# Reading a Helix Against a Kinase-Family Surface

One tyrosine gives this site its character: an aromatic ring with a polar edge, standing among leucines, isoleucines and phenylalanines, with lysines close by. The target that carries it is a cytidylate kinase family protein from Eubacteriales, and the binder is a small helical protein of 63 residues. Nothing here was tested at the bench; the structures are predictions, and each effect was judged by how a structure prediction model scored the interface.

The target chain: MAIITISRTCGSLGDELASYISSKLGCELITRQYALDNFFGELSEGTVARLNESAKFFVGNIPGKEMTFRDKLVNEIRMKAASSDNLVILGLGGCVILKGYPKAVHVRVTAAESTRIAATGSLYGIAADEAREVVAIGDRKHKKFVTTVFGADLTSPDLYDITVNTDRMSVEEAGTCVVELARRHDLRSKMSDSTKKNRSSDHQRREIVFKNPNEEEFARILDMYNIEWMYEPKTFPVEWDAEGNVTSALSPDFFLPKFNLYLELTTMDQKYVTRKNKKVRLVRELYPGTNVRIVYKKDFTDLASRLEQFGSAGDYDHD

The starting binder: MTREERFRELFRLYIEYWLAKMANDGSPESEELIRRLYEQVEEAARALFPDDEDFRDFMATVR

Predicted structure:
Amino acid sequence: MAIITISRTCGSLGDELASYISSKLGCELITRQYALDNFFGELSEGTVARLNESAKFFVGNIPGKEMTFRDKLVNEIRMKAASSDNLVILGLGGCVILKGYPKAVHVRVTAAESTRIAATGSLYGIAADEAREVVAIGDRKHKKFVTTVFGADLTSPDLYDITVNTDRMSVEEAGTCVVELARRHDLRSKMSDSTKKNRSSDHQRREIVFKNPNEEEFARILDMYNIEWMYEPKTFPVEWDAEGNVTSALSPDFFLPKFNLYLELTTMDQKYVTRKNKKVRLVRELYPGTNVRIVYKKDFTDLASRLEQFGSAGDYDHD
Amino acid sequence: MTREERFRELFRLYIEYWLAKMANDGSPESEELIRRLYEQVEEAARALFPDDEDFRDFMATVR
Repeated sequence: MAIITISRTCGSLGDELASYISSKLGCELITRQYALDNFFGELSEGTVARLNESAKFFVGNIPGKEMTFRDKLVNEIRMKAASSDNLVILGLGGCVILKGYPKAVHVRVTAAESTRIAATGSLYGIAADEAREVVAIGDRKHKKFVTTVFGADLTSPDLYDITVNTDRMSVEEAGTCVVELARRHDLRSKMSDSTKKNRSSDHQRREIVFKNPNEEEFARILDMYNIEWMYEPKTFPVEWDAEGNVTSALSPDFFLPKFNLYLELTTMDQKYVTRKNKKVRLVRELYPGTNVRIVYKKDFTDLASRLEQFGSAGDYDHD
Repeated sequence: MTREERFRELFRLYIEYWLAKMANDGSPESEELIRRLYEQVEEAARALFPDDEDFRDFMATVR
């Protein structure tokens, strides 16, 4: 999971970095234009134009509502972050909106002024004096938006987990570092939540967001046969770097209390199977008394099919 | 119990047996649970499969 906010100086390649990470992860990129089209797309063209032109317009109320355009922006970004495995948010005060959100990593992208002027001049085919003015206006607009809408200082280092300088880093190098940081941050967050959930009633089951349809199907089958389960109750670190940072962990999909059994569901992907088998072995070695097993969907489907076959034969025979 | 209810109980016991075998850690508690569930599956299957051949065919798939 990688929820990444990107703030940048004009001409620092921050927009390029955001696009690179979004492509690498195959995830949504929330930009200003994305927000206008998708969060405010039902508004009149005149209203959308005002949102596009003026930060101050965001603090006004949506016509016919007590909520502001800022309130809607904040709510939409928070909902996207909560419902996404991977997400990139470029600008929009994302680092302020998701401040304190445990799964988010906040990134500032910058470079030396001369580098940013040169990059801007090259991008637009303009002379250095014109490029300098474009950079200055862009930086002022970025800062003014965050000040006007959120009352925050975009240049404050305290808003960010990492600052990337693209003077000497490529977009690909920076993107690799940021994605790796976000993945490590997510692993630490999951470990702090390792005791978070017990199996619950159907009401509490509706609050669980399964990662994929296979996990949801398995939970329904366990419910059908009244077998108690817990979803992702614990994360087991299994690999560390030389400095003691966790670099790999296993978060089993289910725990079955009656059987003292952790289950990891998987598809028949050979690459994933090899990696998961190694993690499961490491968990057993590092955490004595922990019983983790891999269940292939085919094995569970085959079991259910056999029970249906015998059930059909019995019903047909009327015995 | 109806025949459908008996099949549903057999399926529950069979799945619990399958999970207990998967969870087997070699402890006496684990081995005892597996043995008890197997006996419960066998008893439920006898009630559902009065023909000895059908019963044996089902029990062969349980192991």

The tyrosine is the target's Tyr225. In the starting model, helix 1 of the binder does most of the work. Its Phe11, Arg12 and Ile15 pack on Tyr225, while Tyr14 and Trp18 reach the target's helical Leu303. Further along, Leu19, Met22 and Ala23 meet a patch built largely from strands, including Leu256, Leu261 and Arg293. Helix 3 adds a smaller contact, with Phe58 and Thr61 against the target's Phe310.

## Around Tyr225 and the leucine helix

The first step combined four replacements: Arg12 to Phe, Tyr14 to Pro, Asp57 to Ile and Phe58 to Tyr. The variant scored below the starting design, which remained the running best. Arg12 had packed on Tyr225 with its positive charge near the target's Lys258, Tyr14 had packed on Leu303 and Leu307, and Phe58 had packed on Phe310, which Asp57 only grazed. The model could not place the variant reliably, so its new contacts are unknown. Proline probably hurt by removing the aromatic ring that faced the two leucines, but the four changes cannot be separated.

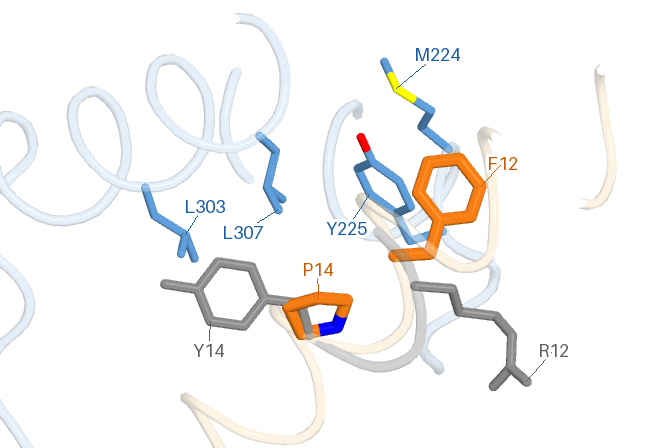
Arg12 to Phe and Tyr14 to Pro near the target's Tyr225, Leu303 and Leu307, with the old side chains in gray, the new ones in orange and the target's residues in blue, the variant laid onto the earlier pose. The close-ups each come from a single predicted structure, whose polar contacts are dashed; the text counts only contacts that most of the models share.

Next, Ile15 to Glu, Ala23 to Gly, Leu48 to Tyr and Phe58 to Tyr were made together. The modelled interface deteriorated badly, and the starting design stayed in place. Ile15 had sat against Tyr225, Ile227 and Leu307; Ala23 had packed on Leu261 and bonded through its backbone to Asn291; Leu48 had no steady contact. Again no trustworthy pose emerged. A likely contributor is the negative charge that glutamate brings into a greasy pocket, though its share of the loss is not isolated.

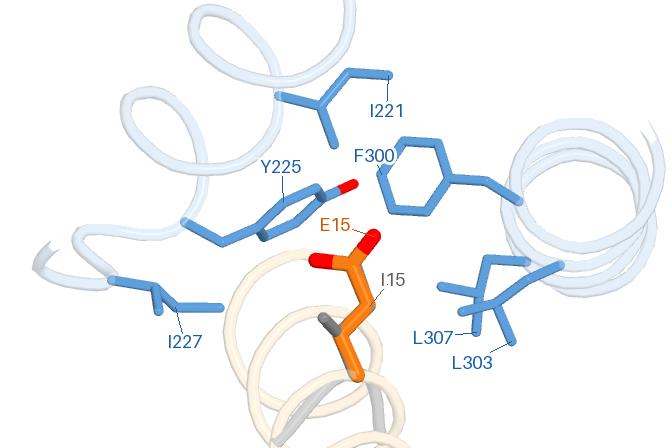
Ile15 to Glu beside the target's Tyr225, Ile227 and Leu307, laid onto the earlier pose.

## The strand patch under the end of helix 1

Ile15 to Val was then paired with Met22 to Ser. This pair was predicted to weaken binding by a wide margin, leaving the running best unchanged. Met22 had packed on Leu261, Arg293 and Val295, with a hydrogen bond from its backbone to Arg293. The variant's pose was too uncertain to read. Serine is small and polar, so it probably gave up much of the greasy packing on the strands, while the shorter valine at 15 may also have cost something.

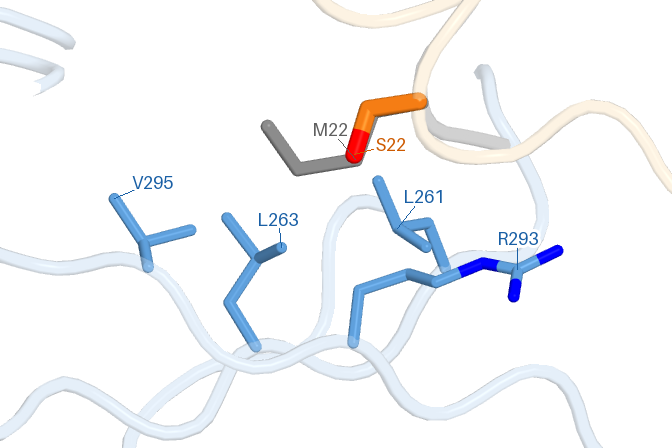
Met22 to Ser facing the target's Leu261, Arg293 and Val295, laid onto the earlier pose.

The following step joined Glu16 to Val with Ala23 to Trp. It scored far below the running best and was set aside. Glu16 had formed a salt bridge with Lys258 and packed on Phe259, while Ala23 had lain against Leu261. With no dependable pose, the damage cannot be divided between them, but tryptophan is much larger than alanine and was probably hard to fit there.

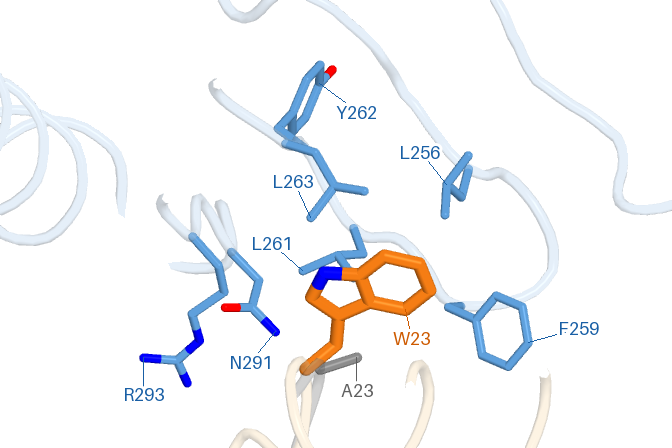
Ala23 to Trp among the target's Leu261, Asn291 and Arg293, laid onto the earlier pose.

Met22 to Ile came next, on its own. The modelled interface improved, and this variant became the running best. Isoleucine kept the backbone hydrogen bond to Arg293 and still packed on that residue, but the listed packing on Leu261 and Val295 was gone. The contacts therefore do not explain the gain; they show only that a greasy side chain remained in place.

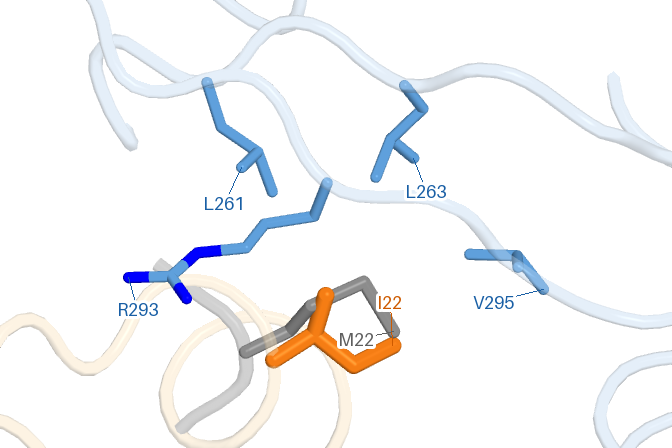
Met22 to Ile by the target's Leu261, Arg293 and Val295.

Then Ala23 to Asn was tried alone. Binding was predicted to weaken greatly, and the design with Ile22 was kept. Alanine had packed on Leu261 while its backbone bonded to Asn291; the asparagine variant had no reliable pose. Since this was the only change, the loss belongs to position 23. Asparagine is both bulkier and more polar than alanine, a poor match for Leu261, it seems.

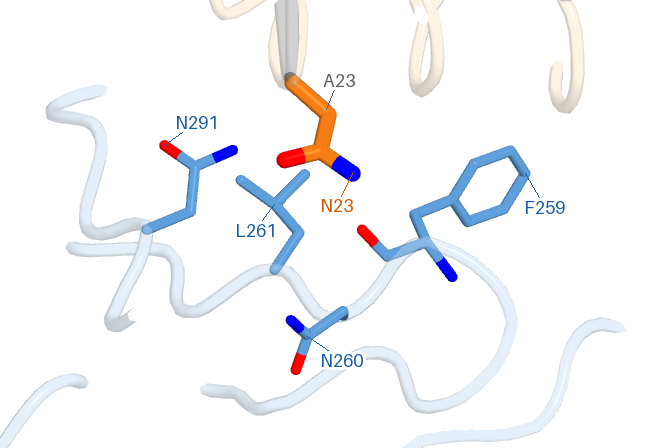
Ala23 to Asn next to the target's Leu261 and Asn291, laid onto the earlier pose.

## Both ends of helix 1

Phe7 to Val and Leu19 to Ile were introduced together. The score was essentially level with the running best, so neither was carried forward. Phe7 had packed on Gly314, and valine made no steady contact. Ile19 held the same three partners as leucine had, Ile227, Leu256 and Phe259, and the binder's Glu16 also came to pack on Ile227. Leucine and isoleucine are alike in size and greasiness, which may be why so little changed.

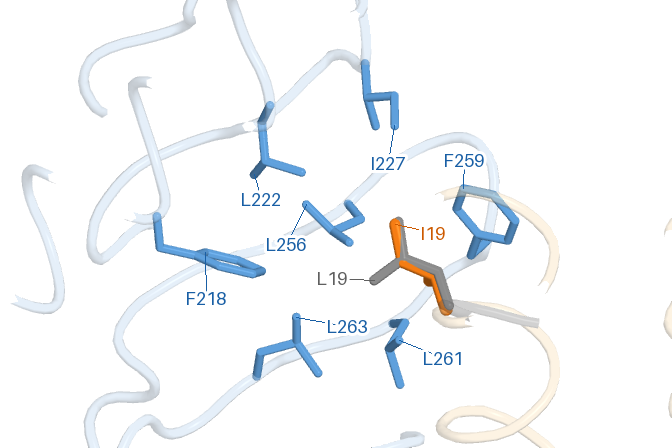
Leu19 to Ile against the target's Ile227, Leu256 and Phe259.

A set of four followed: Phe7 to Glu, Ile15 to Glu, Trp18 to Tyr and Ile22 to Leu. It scored far below the running best, which held. Trp18 had been packing on Phe218, Val295 and Leu303, and Ile22 on Arg293. The variant's contacts could not be read with confidence. Charge placed at 15, next to Ile227 and Leu307, is a plausible cause, but the other three replacements may share the blame.

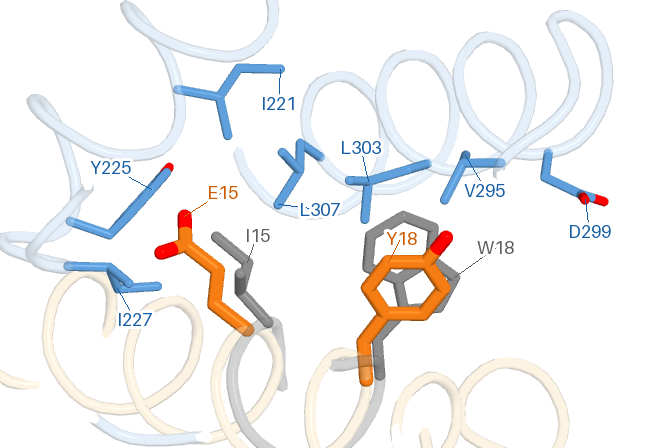
Ile15 to Glu and Trp18 to Tyr near the target's Tyr225, Ile227, Val295 and Leu303, laid onto the earlier pose.

## The Leu187 ridge and the lysines

Arg8 to Phe, Glu9 to Ile, Glu16 to Met and Thr61 to Ala were made as one step. Together they were predicted to strengthen binding, and all four entered the running best. Arg8 had touched only Tyr225; Phe8 packed on Leu187, Lys190, Met191 and Tyr225. Ile9, where glutamate had made no steady contact, now met Leu187. Met16 gave up the salt bridge with Lys258 yet still packed on Lys258 and Phe259. Ala61 lost a backbone hydrogen bond to Arg306 but packed on Arg306 and Phe310. Arg12's side chain also gained a hydrogen bond to the backbone of Tyr225. The added greasy surface probably helped, though no single replacement can claim the gain.

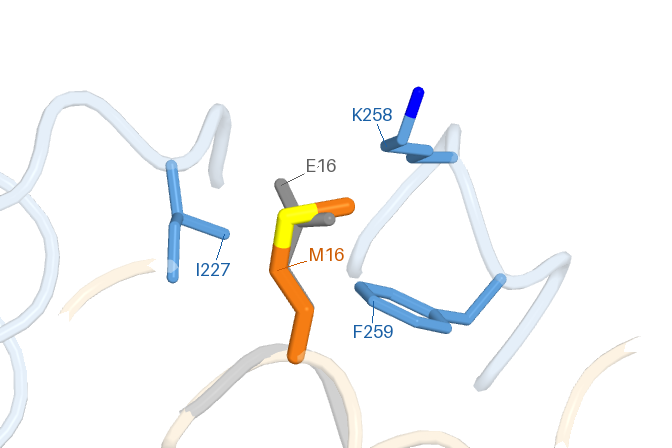
Glu16 to Met at the target's Lys258 and Phe259, with the old binder laid onto the new pose.

Arg12 to Tyr was next combined with Ala23 to Leu. The modelled interface deteriorated sharply, and the running best stood. Arg12 had been packing on Tyr225 and bonding to its backbone, though with its charge near Lys190. No confident placement was available for the variant. Leucine's extra bulk at 23 may be the problem, in line with the asparagine result, but tyrosine's part is unresolved.

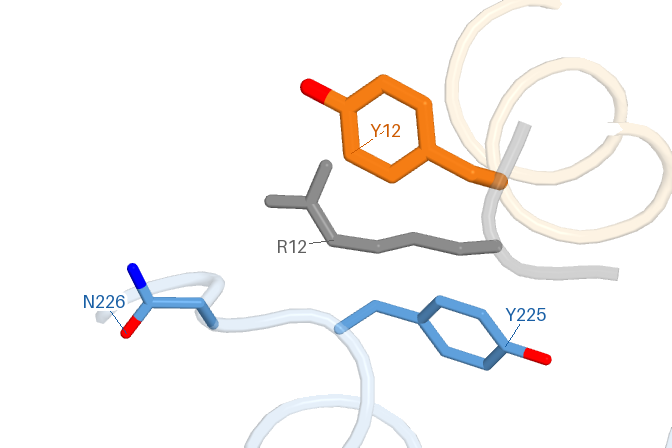
Arg12 to Tyr at the target's Tyr225 and Asn226.

## From the phenylalanine patch to the far helix

Four replacements came together: Glu5 to Arg, Leu19 to Ala, Asn24 to Ala and Phe58 to Tyr. The result was far below the running best, which did not change. Glu5 had packed on Leu187, Leu19 on Ile227, Leu256 and Phe259, and Phe58 on Phe310, while Asn24 had bonded to Arg293 through its backbone. The new pose was not dependable. Alanine is much smaller than leucine and probably left the patch at 19 underfilled, one possible cause among four.

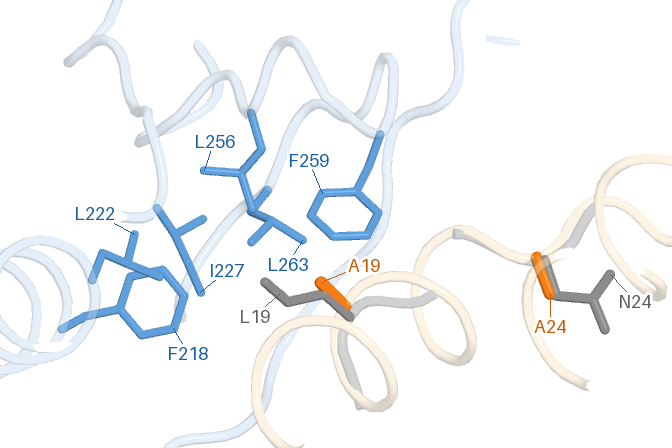
Leu19 to Ala and Asn24 to Ala over the target's Ile227, Leu256 and Phe259, laid onto the earlier pose.

Glu5 to Asp, Phe8 to Val, Phe49 to Lys and Ala61 to Ser made up another set. It was predicted to weaken binding severely, so the running best was retained. This time the pose could be read, and it had shifted. Asp5 and Lys49 had no steady contact, Val8 merely brushed Arg78 and Tyr225, and Ser61 did little more at Arg306. The binder's Arg3 gained a salt bridge with Asp71, but Phe11 lost Phe310 and Gly311. Valine is smaller than phenylalanine and may have failed to hold the ridge at Leu187.

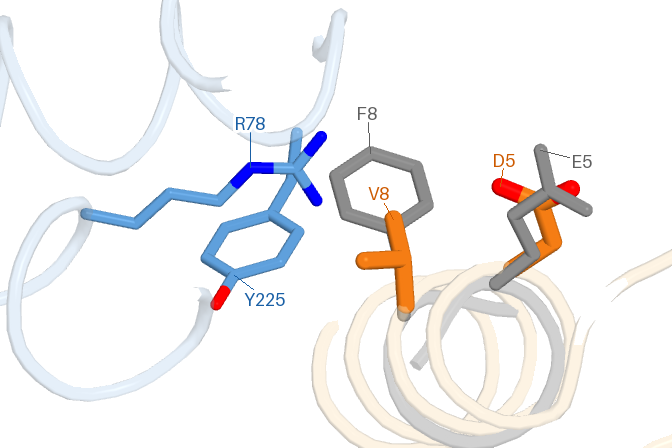
Phe8 to Val and Glu5 to Asp, with the target's Arg78 and Tyr225 drawn and the old binder laid onto the new pose.

Phe7 to Gln was then paired with Tyr14 to Trp. The pair scored above the running best and replaced it. Gln7 packed on Gly311 instead of Gly314. Trp14 kept Leu303 and Leu307 and added Arg306 and Phe310, while the binder's Met1 came to rest on Arg184. Tryptophan's larger aromatic surface probably accounts for the wider contact, although the gain in score belongs to the pair.

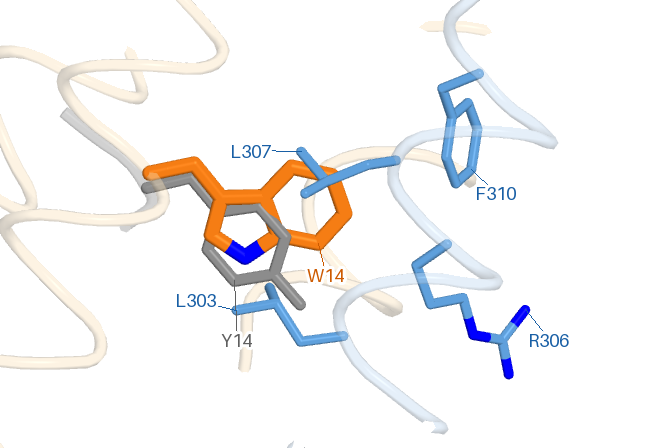
Tyr14 to Trp across the target's Leu303, Arg306, Leu307 and Phe310.

Phe11 to Tyr was tested singly. Its score fell far below the running best, and phenylalanine stayed. Tyr11 kept all four packing partners, Tyr225, Leu307, Phe310 and Gly311, and its side chain even gained hydrogen bonds to the backbone of the last three. Met1 lost Arg184 and Glu5 lost Met191, but these small losses hardly explain so large a drop. The contacts leave it open.

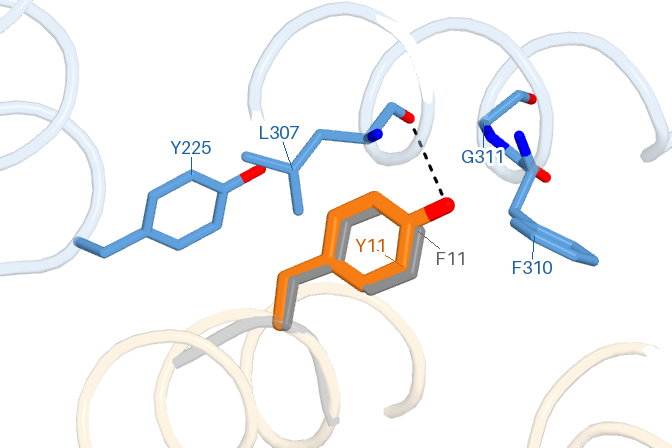
Phe11 to Tyr among the target's Tyr225, Leu307, Phe310 and Gly311, with the old binder laid onto the new pose.

Arg12 to Ser was joined with Ala23 to Val. The modelled interface became far worse, and the running best was kept. Arg12's side chain had been bonding to the backbone of Tyr225 and Asn226 while packing on Tyr225. The variant could not be placed with confidence. Serine is much shorter than arginine and probably could not replace those contacts, but valine at 23 may have done as much harm.

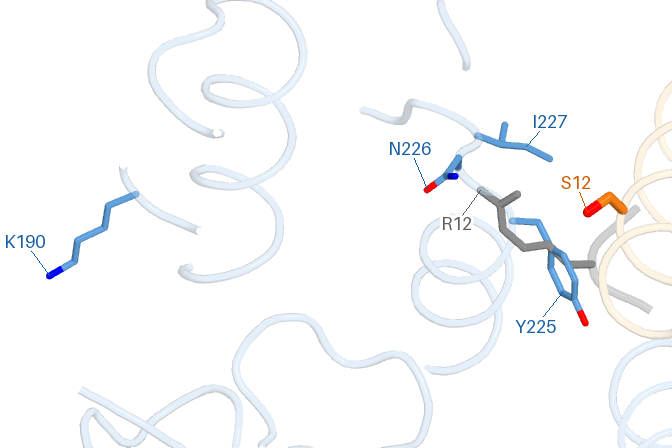
Arg12 to Ser at the target's Tyr225 and Asn226.

## The finished interface and what the site asks for

That left the design with Gln7 and Trp14 as the overall best, predicted to be far better than the start. It also carries Phe8, Ile9, Met16, Ile22 and Ala61.

The final binder: MTREERQFILFRLWIMYWLAKIANDGSPESEELIRRLYEQVEEAARALFPDDEDFRDFMAAVR

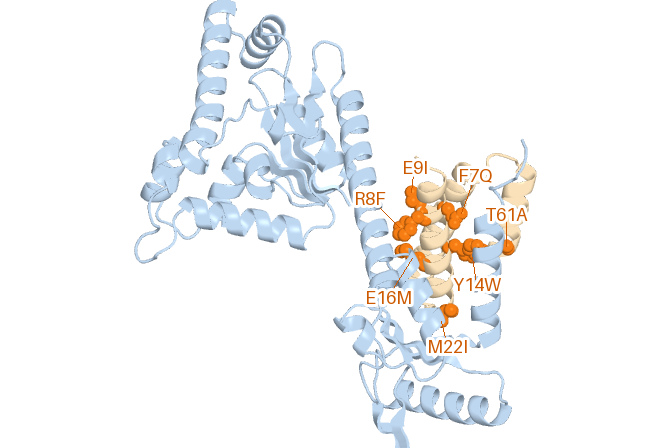
The whole final complex, with the target in pale blue, the binder in pale orange and the side chains that differ from the start as orange spheres.

The predictions favor a mostly greasy helix 1 with a few polar contacts in set places. Positions 11, 14, 15, 18 and 19 carry the centre, against Tyr225, the Leu303 to Phe310 helix and Phe259. They call for large aromatic or branched greasy side chains: phenylalanine at 11, where tyrosine alone cost a great deal, and tryptophan at 14, though its gain came alongside Gln7. Glutamate at 15 appeared only in failing sets, so charge there is best avoided, with some doubt.

At 8 and 9, phenylalanine and isoleucine suit the Leu187 ridge, and methionine at 16 can pack by Lys258 without a salt bridge; these arrived together, so their separate worth is unknown. Arg12 is worth keeping for its side chain's bonds to the target's backbone, since phenylalanine, tyrosine and serine all appeared in losing sets, never alone.

Position 22 favors isoleucine, the one clear single gain. Position 23 should stay alanine: asparagine failed by itself, and glycine, valine, leucine and tryptophan each fell in company. On helix 3, Phe58 and Ala61 serve Phe310, and tyrosine at 58 never featured in a gain, though it was never tried alone.